# Side-chain choices in a minibinder for a plant leucine-rich repeat protein

The target was a leucine-rich repeat-containing N-terminal plant-type domain-containing protein from Solanaceae.

Target sequence: MFFGILRLWVLLHLANGSLGCWEGERIALLKLKDSFNYPNGTALSSWGDKEEKDCCKWEKVSCSESTKRVTKLFLNRTRPLELRRIVDFSLETSLFLPFEELQELRLDSNGITGFNGVQKLNKLKMLDLSFNQLTEILSLSGLESLKI

Starting minibinder: SEDLEGEIERLLRELRAQDLPEAYREDIAEIAELKRRLFAERAAQGGGGSPALLARIRRVIQMLKNLEREAKRSLRIRIVL

Computed backbone of the complex, before any changes:
């Protein structure tokens, strides 16, 4: 009985440790990739690469060494050229909800025209929205934990 | 019938003469490379080009016009708490 319980505990911890990053945040990053590429972009091609499953090692992603949670996202100038110059982009704020430890979010130069939804990013310390298509800063209700 | 290349070169010349933030200068360079590739493709097709190719060339013009308009209106929004 004791060895069976210990073996299960070890197997559960090895499975989590082999991925490096949290599976829920890995899935959330893939949803961000899809949003930034809608409808036909190919940015962030390295995200979801089968040869690197640790999302903390993906380009533009930074994690805490102690928790392996995502703390920084460097998504500046990330949407493909034709999308960010031509296609309107209302960013779904719920896409950031899984990143409970997020401290820095760079979204500059993406052609963002607005935000959908309301999210409170309590640990966010830095947000860059420069060089987008935002006409009114106070319309950022989806990021209400931050003020400009 | 239209001088699409001439319009693109005029827009590029006007944008490059401005003291724009690096983010826009990088986009201008990327658009210029796209224009170069599209016109090389057009020349390889004997100068006419398919409707899809011509549509992409017209989108280069739209990208430059949108960039110019955005550069005049853009806000620098960086929040540090």
């Amino acid at each position: 009985m004791f060895f069976g319980i210990l073996r299960l505990w070890v197997l559960l911890h090895l499975a989590n440790g082999s991925l490096g990053c949290w599976e829920g945040e890995r899935i959330a990053l893939l949803k961000l990739k899809d949003s930034f590429n809608y409808p036909n972009g190919t940015a962030l091609s390295s995200w979801g690469d089968k040869e690197e499953k640790d999302c903390c090692k993906w380009e533009k992603v930074s994690c805490s060494e102690s928790t392996k949670r995502v703390t920084k996202l460097f998504l500046n100038r990330t949407r493909p050229l034709e999308l960010r110059r031509i296609v309107d982009f209302s960013l779904e704020t719920s896409l950031f909800l899984p990143f409970e430890e997020l401290q820095e979010l760079r979204l500059d130069s993406n052609g963002i025209t607005g935000f959908n939804g309301v999210q409170k990013l309590n640990k966010l310390k830095m947000l860059d929205l420069s060089f987008n298509q935002l006409t009114e800063i106070l319309s950022l209700s989806g990021l209400e934990s931050l003020k400009i | 019938s239209e001088d699409l290349e001439g319009e693109i070169e005029r827009l590029l010349r006007e944008l490059r003469a401005q003291d724009l933030p690096e983010a826009y200068r990088e986009d201008i360079a990327e658009i210029a490379e796209l224009k170069r590739r599209l016109f090389a493709e057009r020349a390889a097709q004997g100068g006419g080009g398919s409707p899809a190719l011509l549509a992409r060339i017209r989108r280069v013009i739209q990208m430059l016009k949108n960039l110019e308009r955005e550069a005049k209106r853009s806000l620098r929004i960086r929040i540090v708490l």

All structures and outcomes described here were computed, and none was measured in an experiment.

## The binder's helices and the target's arginines

L67A+I79V was predicted to destabilize the complex strongly relative to the starting design, the first reference. In the binder's third helix, L67 had rested against target R85, which alanine hardly reached. In the binder's C-terminal strand, V79 kept the backbone hydrogen bond to target L127 but lost the packing against it. Both swaps removed nonpolar surface, and this design could not apportion the cost.

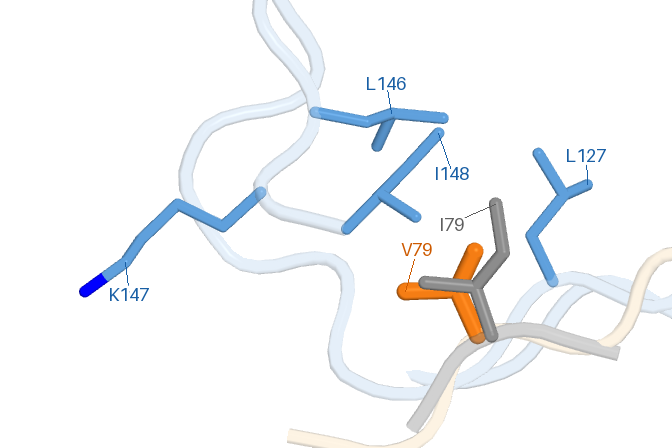
I79V beside target L127, L146 and I148, with the old side chain gray, the new one orange and target residues blue. Each close-up shows one of several predicted models, with close polar atoms joined by dashes; the text follows the consensus of the predictions, so the two can differ.

D27F alone was computed to be highly unfavorable. In the binder's second helix, D27 had formed salt bridges with target R77, R84 and R85. With phenylalanine there, the binder could not be placed reliably on the target. The likely reason was that a bulky, neutral ring cannot replace a compact carboxylate among clustered positive charges.

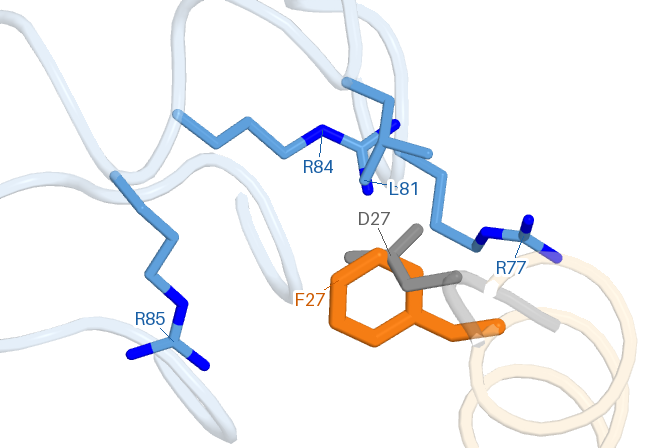
D27F with target R77, L81, R84 and R85.

The prediction for E26Q+I31V, both in the second helix, was unfavorable. Binder E26 had made a salt bridge with target R77, whereas glutamine hydrogen-bonded to it and lay against it. V31 still touched target L81, as isoleucine had. The lost charge or the smaller nonpolar side chain might have mattered, but the contacts did not settle which.

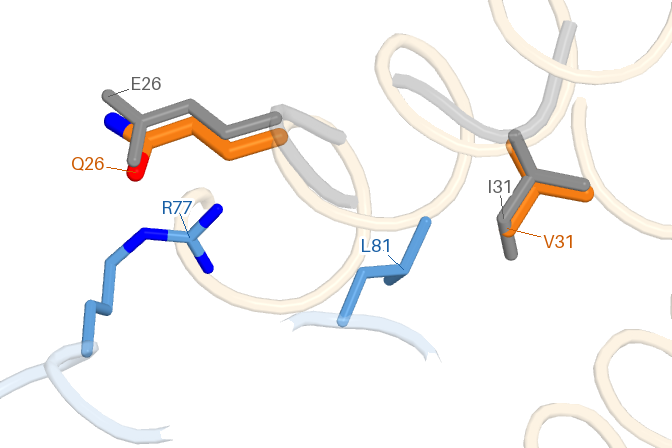
E26Q+I31V with target R77 and L81.

A23S+E70R was predicted to be severely destabilizing, and no dependable pose emerged. Binder A23, in the second helix, had touched the ring of target F131. E70, in the third, had paired with target R85 and leaned on Q133. Putting an arginine opposite R85 could have turned attraction into repulsion, although the more polar serine may have contributed too.

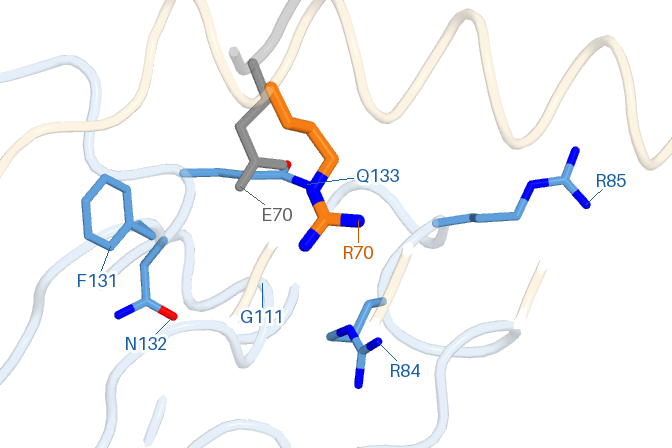
E70R with target R84, R85, F131 and Q133.

D27V+L75M also came out as strongly unfavorable in the calculation, with the binding geometry left uncertain. Valine removed the carboxylate that had engaged the target's arginines. Binder L75, in the loop after the third helix, had bonded to target F131 through its backbone, which methionine could in principle also do. Given the result for D27F, suspicion fell mainly on position 27.

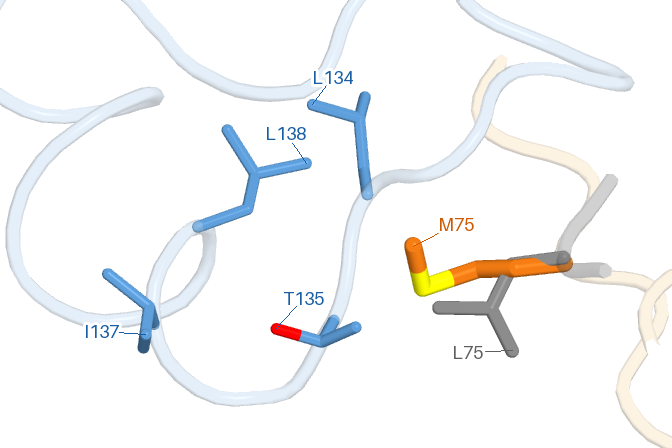
L75M near target L134, T135, I137 and L138.

For A23F+D27K, the prediction was a large loss of stability, again without a trustworthy pose. Lysine brought positive charge to the place where binder D27 had met target R77, R84 and R85, while phenylalanine added bulk beside target F131. Aromatic, aliphatic and basic replacements had now all fared badly at position 27, which suggested a need for the acid itself.

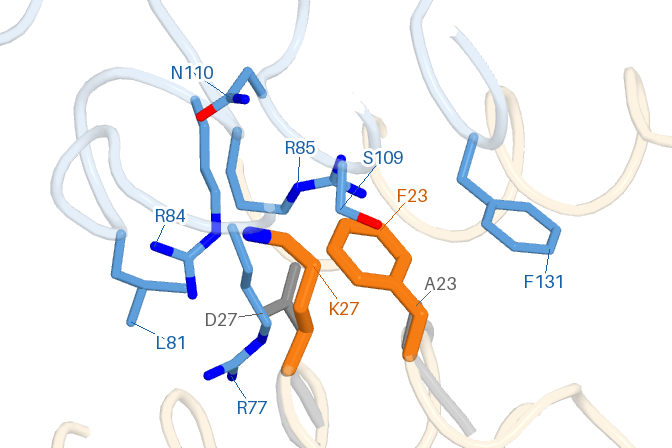
A23F+D27K, overlaid on the reference pose, with target R77, R84, R85 and F131.

The single swap L67E was computed to destabilize the complex greatly. Binder L67 had supported the side chain of target R85, and the glutamate design had no well-defined placement. An acid near an arginine can look attractive, but arginine also has a hydrocarbon stem. This position probably needed to cover that stem, and a partly buried charge would be costly to strip of water.

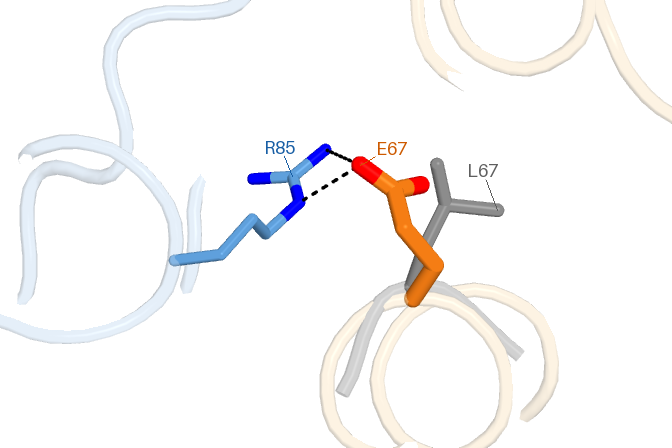
L67E beside target R85.

## The C-terminal strand and the third helix

I79V+L81Q left the predicted stability essentially unchanged, so the starting design remained the reference. Binder V79 traded side-chain contact with target L127 and I148 for contact with L146. At the binder's terminus, Q81 no longer lay against target K125 but hydrogen-bonded to the backbone of N122 and L124. Both residues kept their main-chain bonds, to target L127 and K125 respectively, which may explain the tolerance. The result also pointed to L67A as the costly part of L67A+I79V.

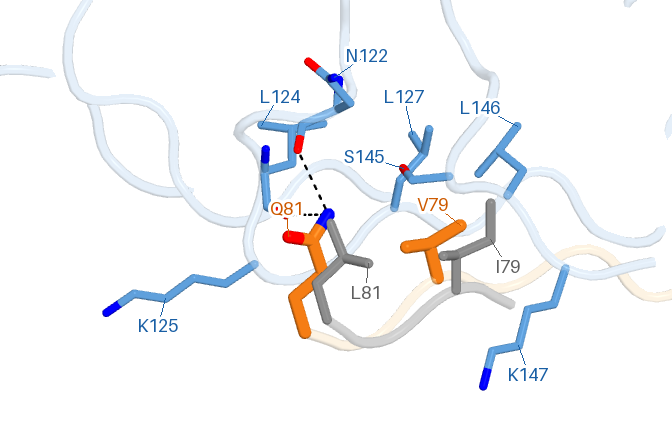
I79V+L81Q with target N122, L124, K125, L127 and L146.

I77W+R78Y was computed to be unfavorable. At the entrance to the binder's strand, W77 reached target L134, L138 and L140 but lost isoleucine's backbone bond to L129. Binder R78 had lain against target M126 and formed a salt bridge with D128, whereas tyrosine only grazed L127 and S130. The backbone bond from binder L75 to target F131 also disappeared. The added hydrophobic contact apparently did not make up for the weaker pairing and the lost charge.

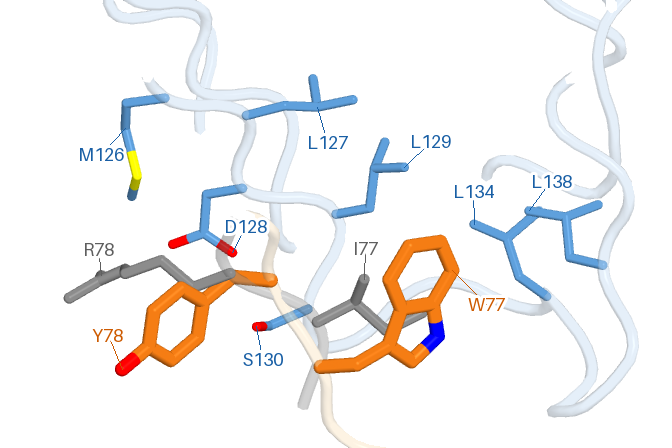
I77W+R78Y with target M126, D128, L129, S130, L134 and L138.

With L67F, the complex was predicted to be far less stable. Phenylalanine still touched target R85, but binder R56 lost its salt bridge to target E82, binder Q62 left I86, and binder A23 left F131. The larger ring may have shifted the helices. Taken with the alanine and glutamate designs, this suggested that position 67 needed leucine's size and shape as well as its nonpolar character.

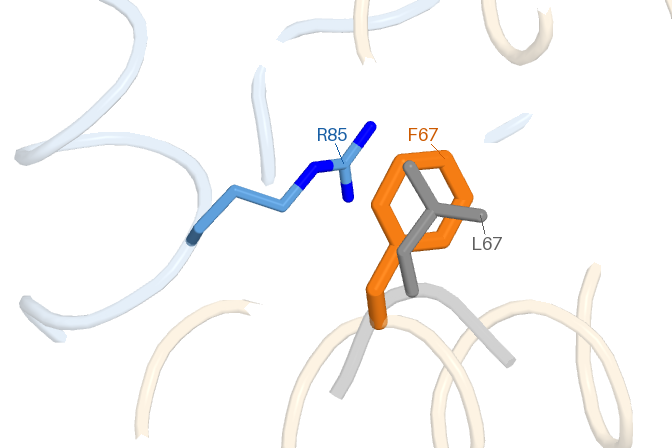
L67F beside target R85.

I28V+E70W was predicted to stabilize the complex and became the reference. Binder position 28, in the second helix, had no persistent target contact before or after. W70 gave up the salt bridge to target R85 and spread across Q133 and L134. Elsewhere, binder N66 gained a hydrogen bond to R85 and binder R59 reached target I86, while the link from binder R56 to target E82 was lost. The acid at position 70 was evidently dispensable, but the gain could have come from tryptophan's broad surface or from an indirect effect of V28.

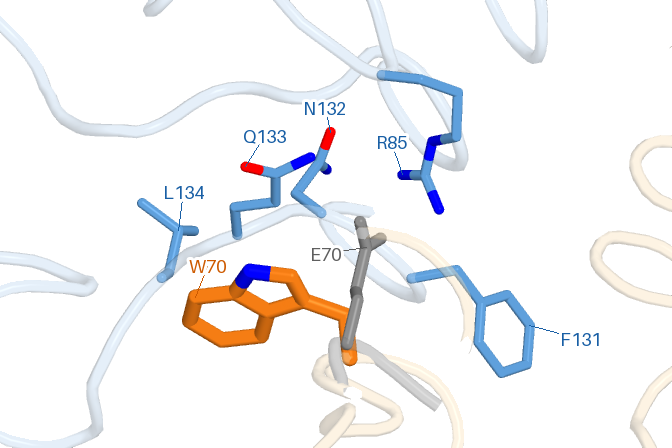
E70W with target R85, Q133 and L134.

E30V+I79L was computed to be roughly neutral and was not kept. In the binder's second helix, valine lost the salt bridges from E30 to target R77 and R84 but still touched target L81. Binder L79 preserved the backbone bond to target L127 and added contact with L143. Either the effects offset each other, or the charge at position 30 mattered much less than that at position 27.

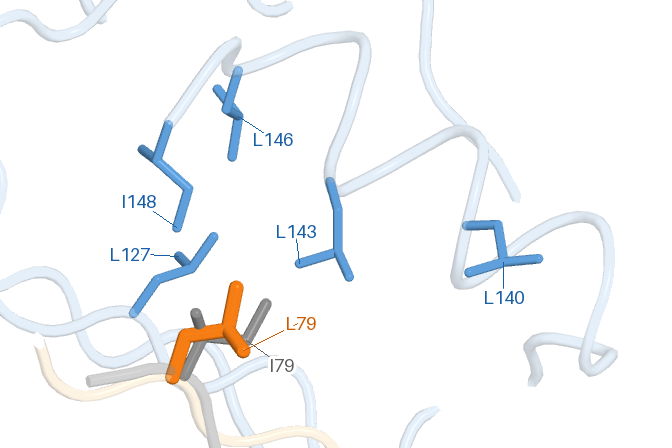
I79L among target L127, L140, L143, L146 and I148.

## The connecting loop and its neighbors

W70S+R76N made little difference to the predicted stability, and the reference stood. Serine only skimmed target R85, N132 and Q133, losing tryptophan's packing. In the binder's loop, N76 stayed against target F131 as arginine had, and added a hydrogen bond to its backbone and contact with S130. Binder S74 also bonded to the backbone of target N132. These polar contacts may have compensated for the missing ring.

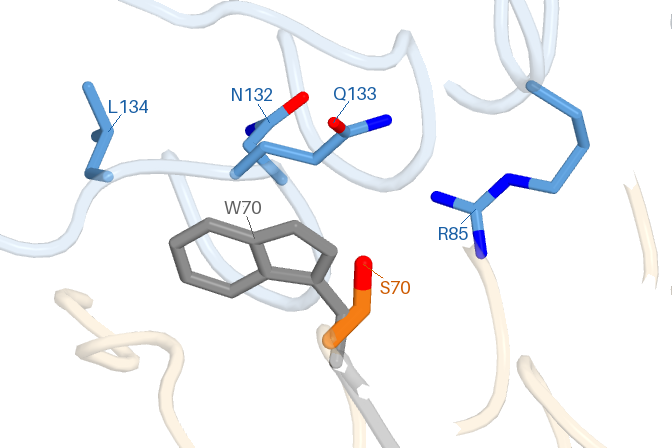
W70S with target R85, N132, Q133 and L134.

L75R on its own was computed to be favorable, and this design took over as the reference. The binder's loop kept its backbone bond to target F131, while the longer side chain reached target E136. A positive charge near that acidic residue plausibly suited the site better than leucine, although the model showed only a packing contact and no salt bridge.

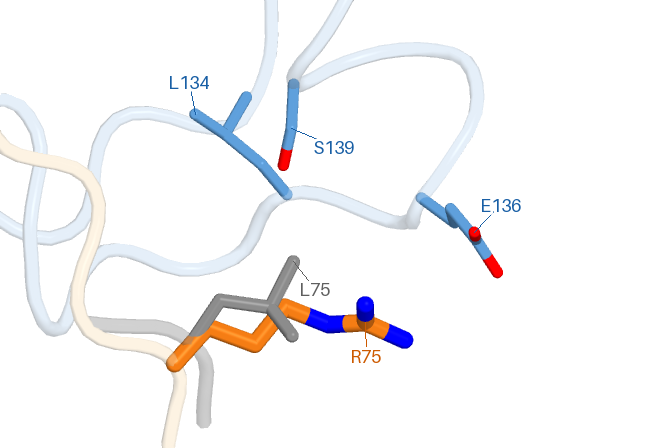
L75R near target L134, E136 and S139.

E26Q+W70Q was predicted to stabilize the complex, and both swaps entered the reference. Binder Q26 replaced the salt bridge to target R77 with a neutral hydrogen bond. Q70 left target L134, stayed against Q133, and both hydrogen-bonded to R85 and lay along it, reaching its backbone as well as its side chain. Binder Y24 gained contact with R85 and a bond to the backbone of target F131, while binder N66 lost some of its hold on R85. Glutamine's ability to donate and accept hydrogen bonds seemed well suited to position 70. Since E26Q had also appeared in an unfavorable pair, its own contribution remained unclear.

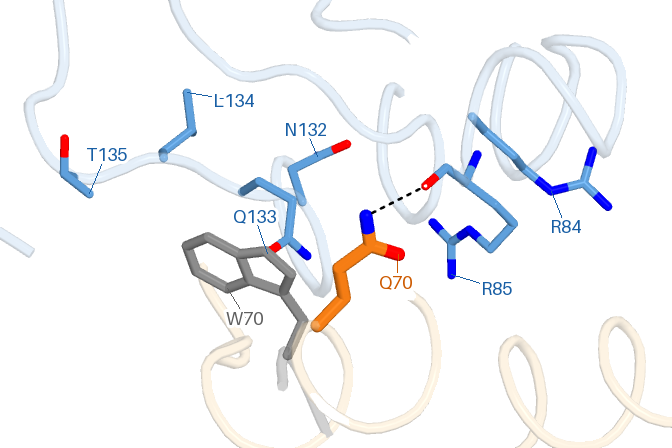
W70Q with target R84, R85, Q133 and L134.

## The edges of the arginine cluster and the strand

The calculation found no appreciable change for E30Q+R76K, which was not carried forward. Binder Q30 made hydrogen bonds to target R77 and R84 in place of salt bridges. K76 only brushed target S130 and F131, where arginine had rested against F131. As with E30V, removing the charge at position 30 appeared to be tolerated.

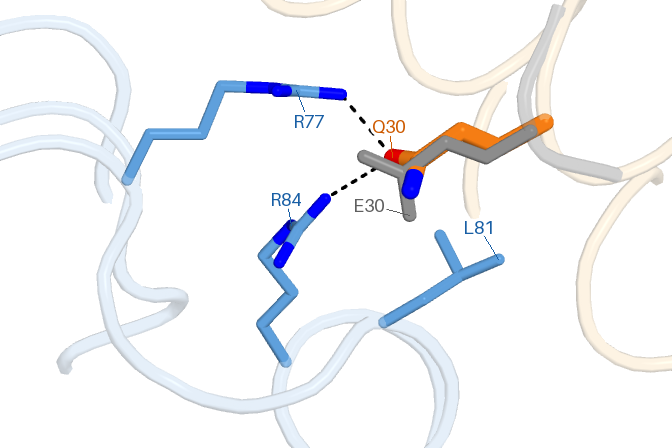
E30Q with target R77, L81 and R84.

Tried alone, I79L was predicted neither to stabilize nor to destabilize the complex noticeably, so isoleucine stayed. Both residues made the backbone bond to target L127 and touched L143. This strand position seemed to need an aliphatic side chain without being particular about its branching.

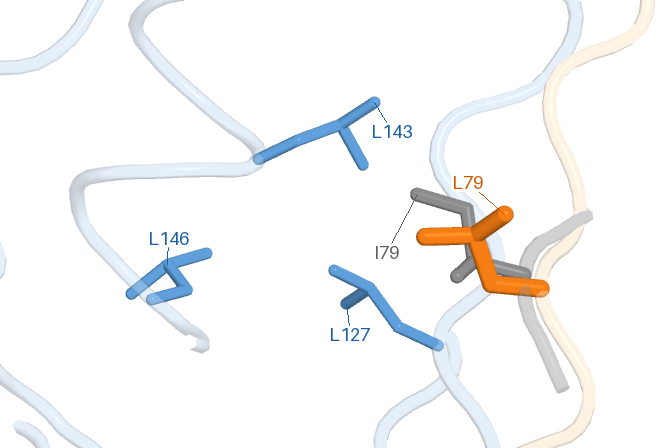
I79L with target L127, L143 and L146.

Q70S was computed to be unfavorable. Serine was too short to keep glutamine's hydrogen bonds to target R85 and made only marginal contact with R85 and Q133. Binder Y24 also lost its contact with R85. This isolated swap supported the value of glutamine's reach, whereas serine's earlier neutral result had been against tryptophan and alongside R76N.

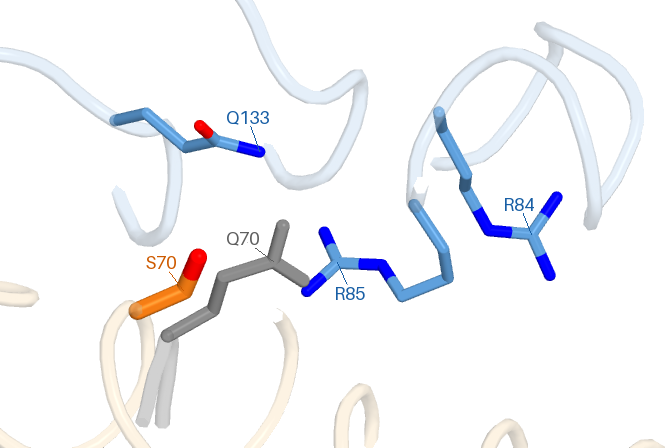
Q70S with target R84, R85 and Q133.

## The complex as a whole

The best design was the reference established by E26Q+W70Q. It differed from the start by E26Q+I28V+E70Q+L75R and was computed to be far more favorable, with a confidently modelled interface.

Final minibinder: SEDLEGEIERLLRELRAQDLPEAYRQDVAEIAELKRRLFAERAAQGGGGSPALLARIRRVIQMLKNLERQAKRSRRIRIVL

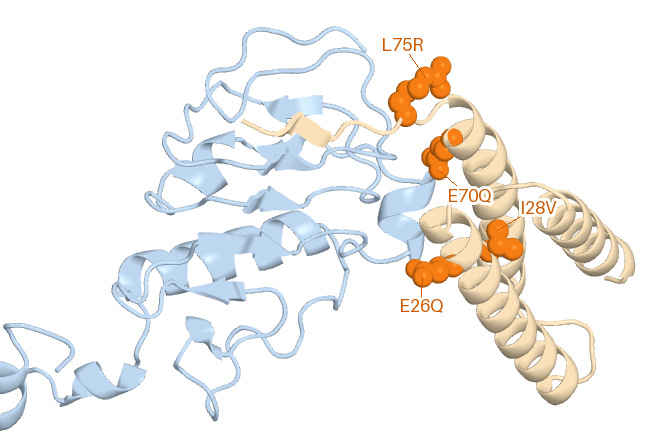
The final complex, with the target pale blue, the binder pale orange and the side chains that differ from the start as orange spheres.

Above all, the predictions favored a binder that accommodated target R77, R84 and R85. That meant aspartate at binder position 27 to meet their charges, leucine at 67 to support R85, and glutamine at 70 to hydrogen-bond to it. Positions 26 and 30 could be neutral in the combinations tried. Binder I31 and M63 covered target L81, and binder Y24 lay against R85 and F131, though M63 and Y24 were never varied.

Along the loop and strand, the predictions favored intact backbone pairing from binder positions 75, 77, 79 and 81 to target F131, S130, L129, L127 and K125. Arginine was preferred to leucine at 75, although its contact with target E136 did not persist in the final model. I77 and R78, the latter paired with target D128, were preferred to an aromatic pair, while position 79 accepted isoleucine, leucine or, alongside L81Q, valine.

The changes to avoid, according to the predictions, were removing the acid at binder position 27, making position 67 smaller, larger or charged, and shortening Q70 to serine. Arginine at 70 and replacements for A23 were also suspect, though they were tried only in pairs.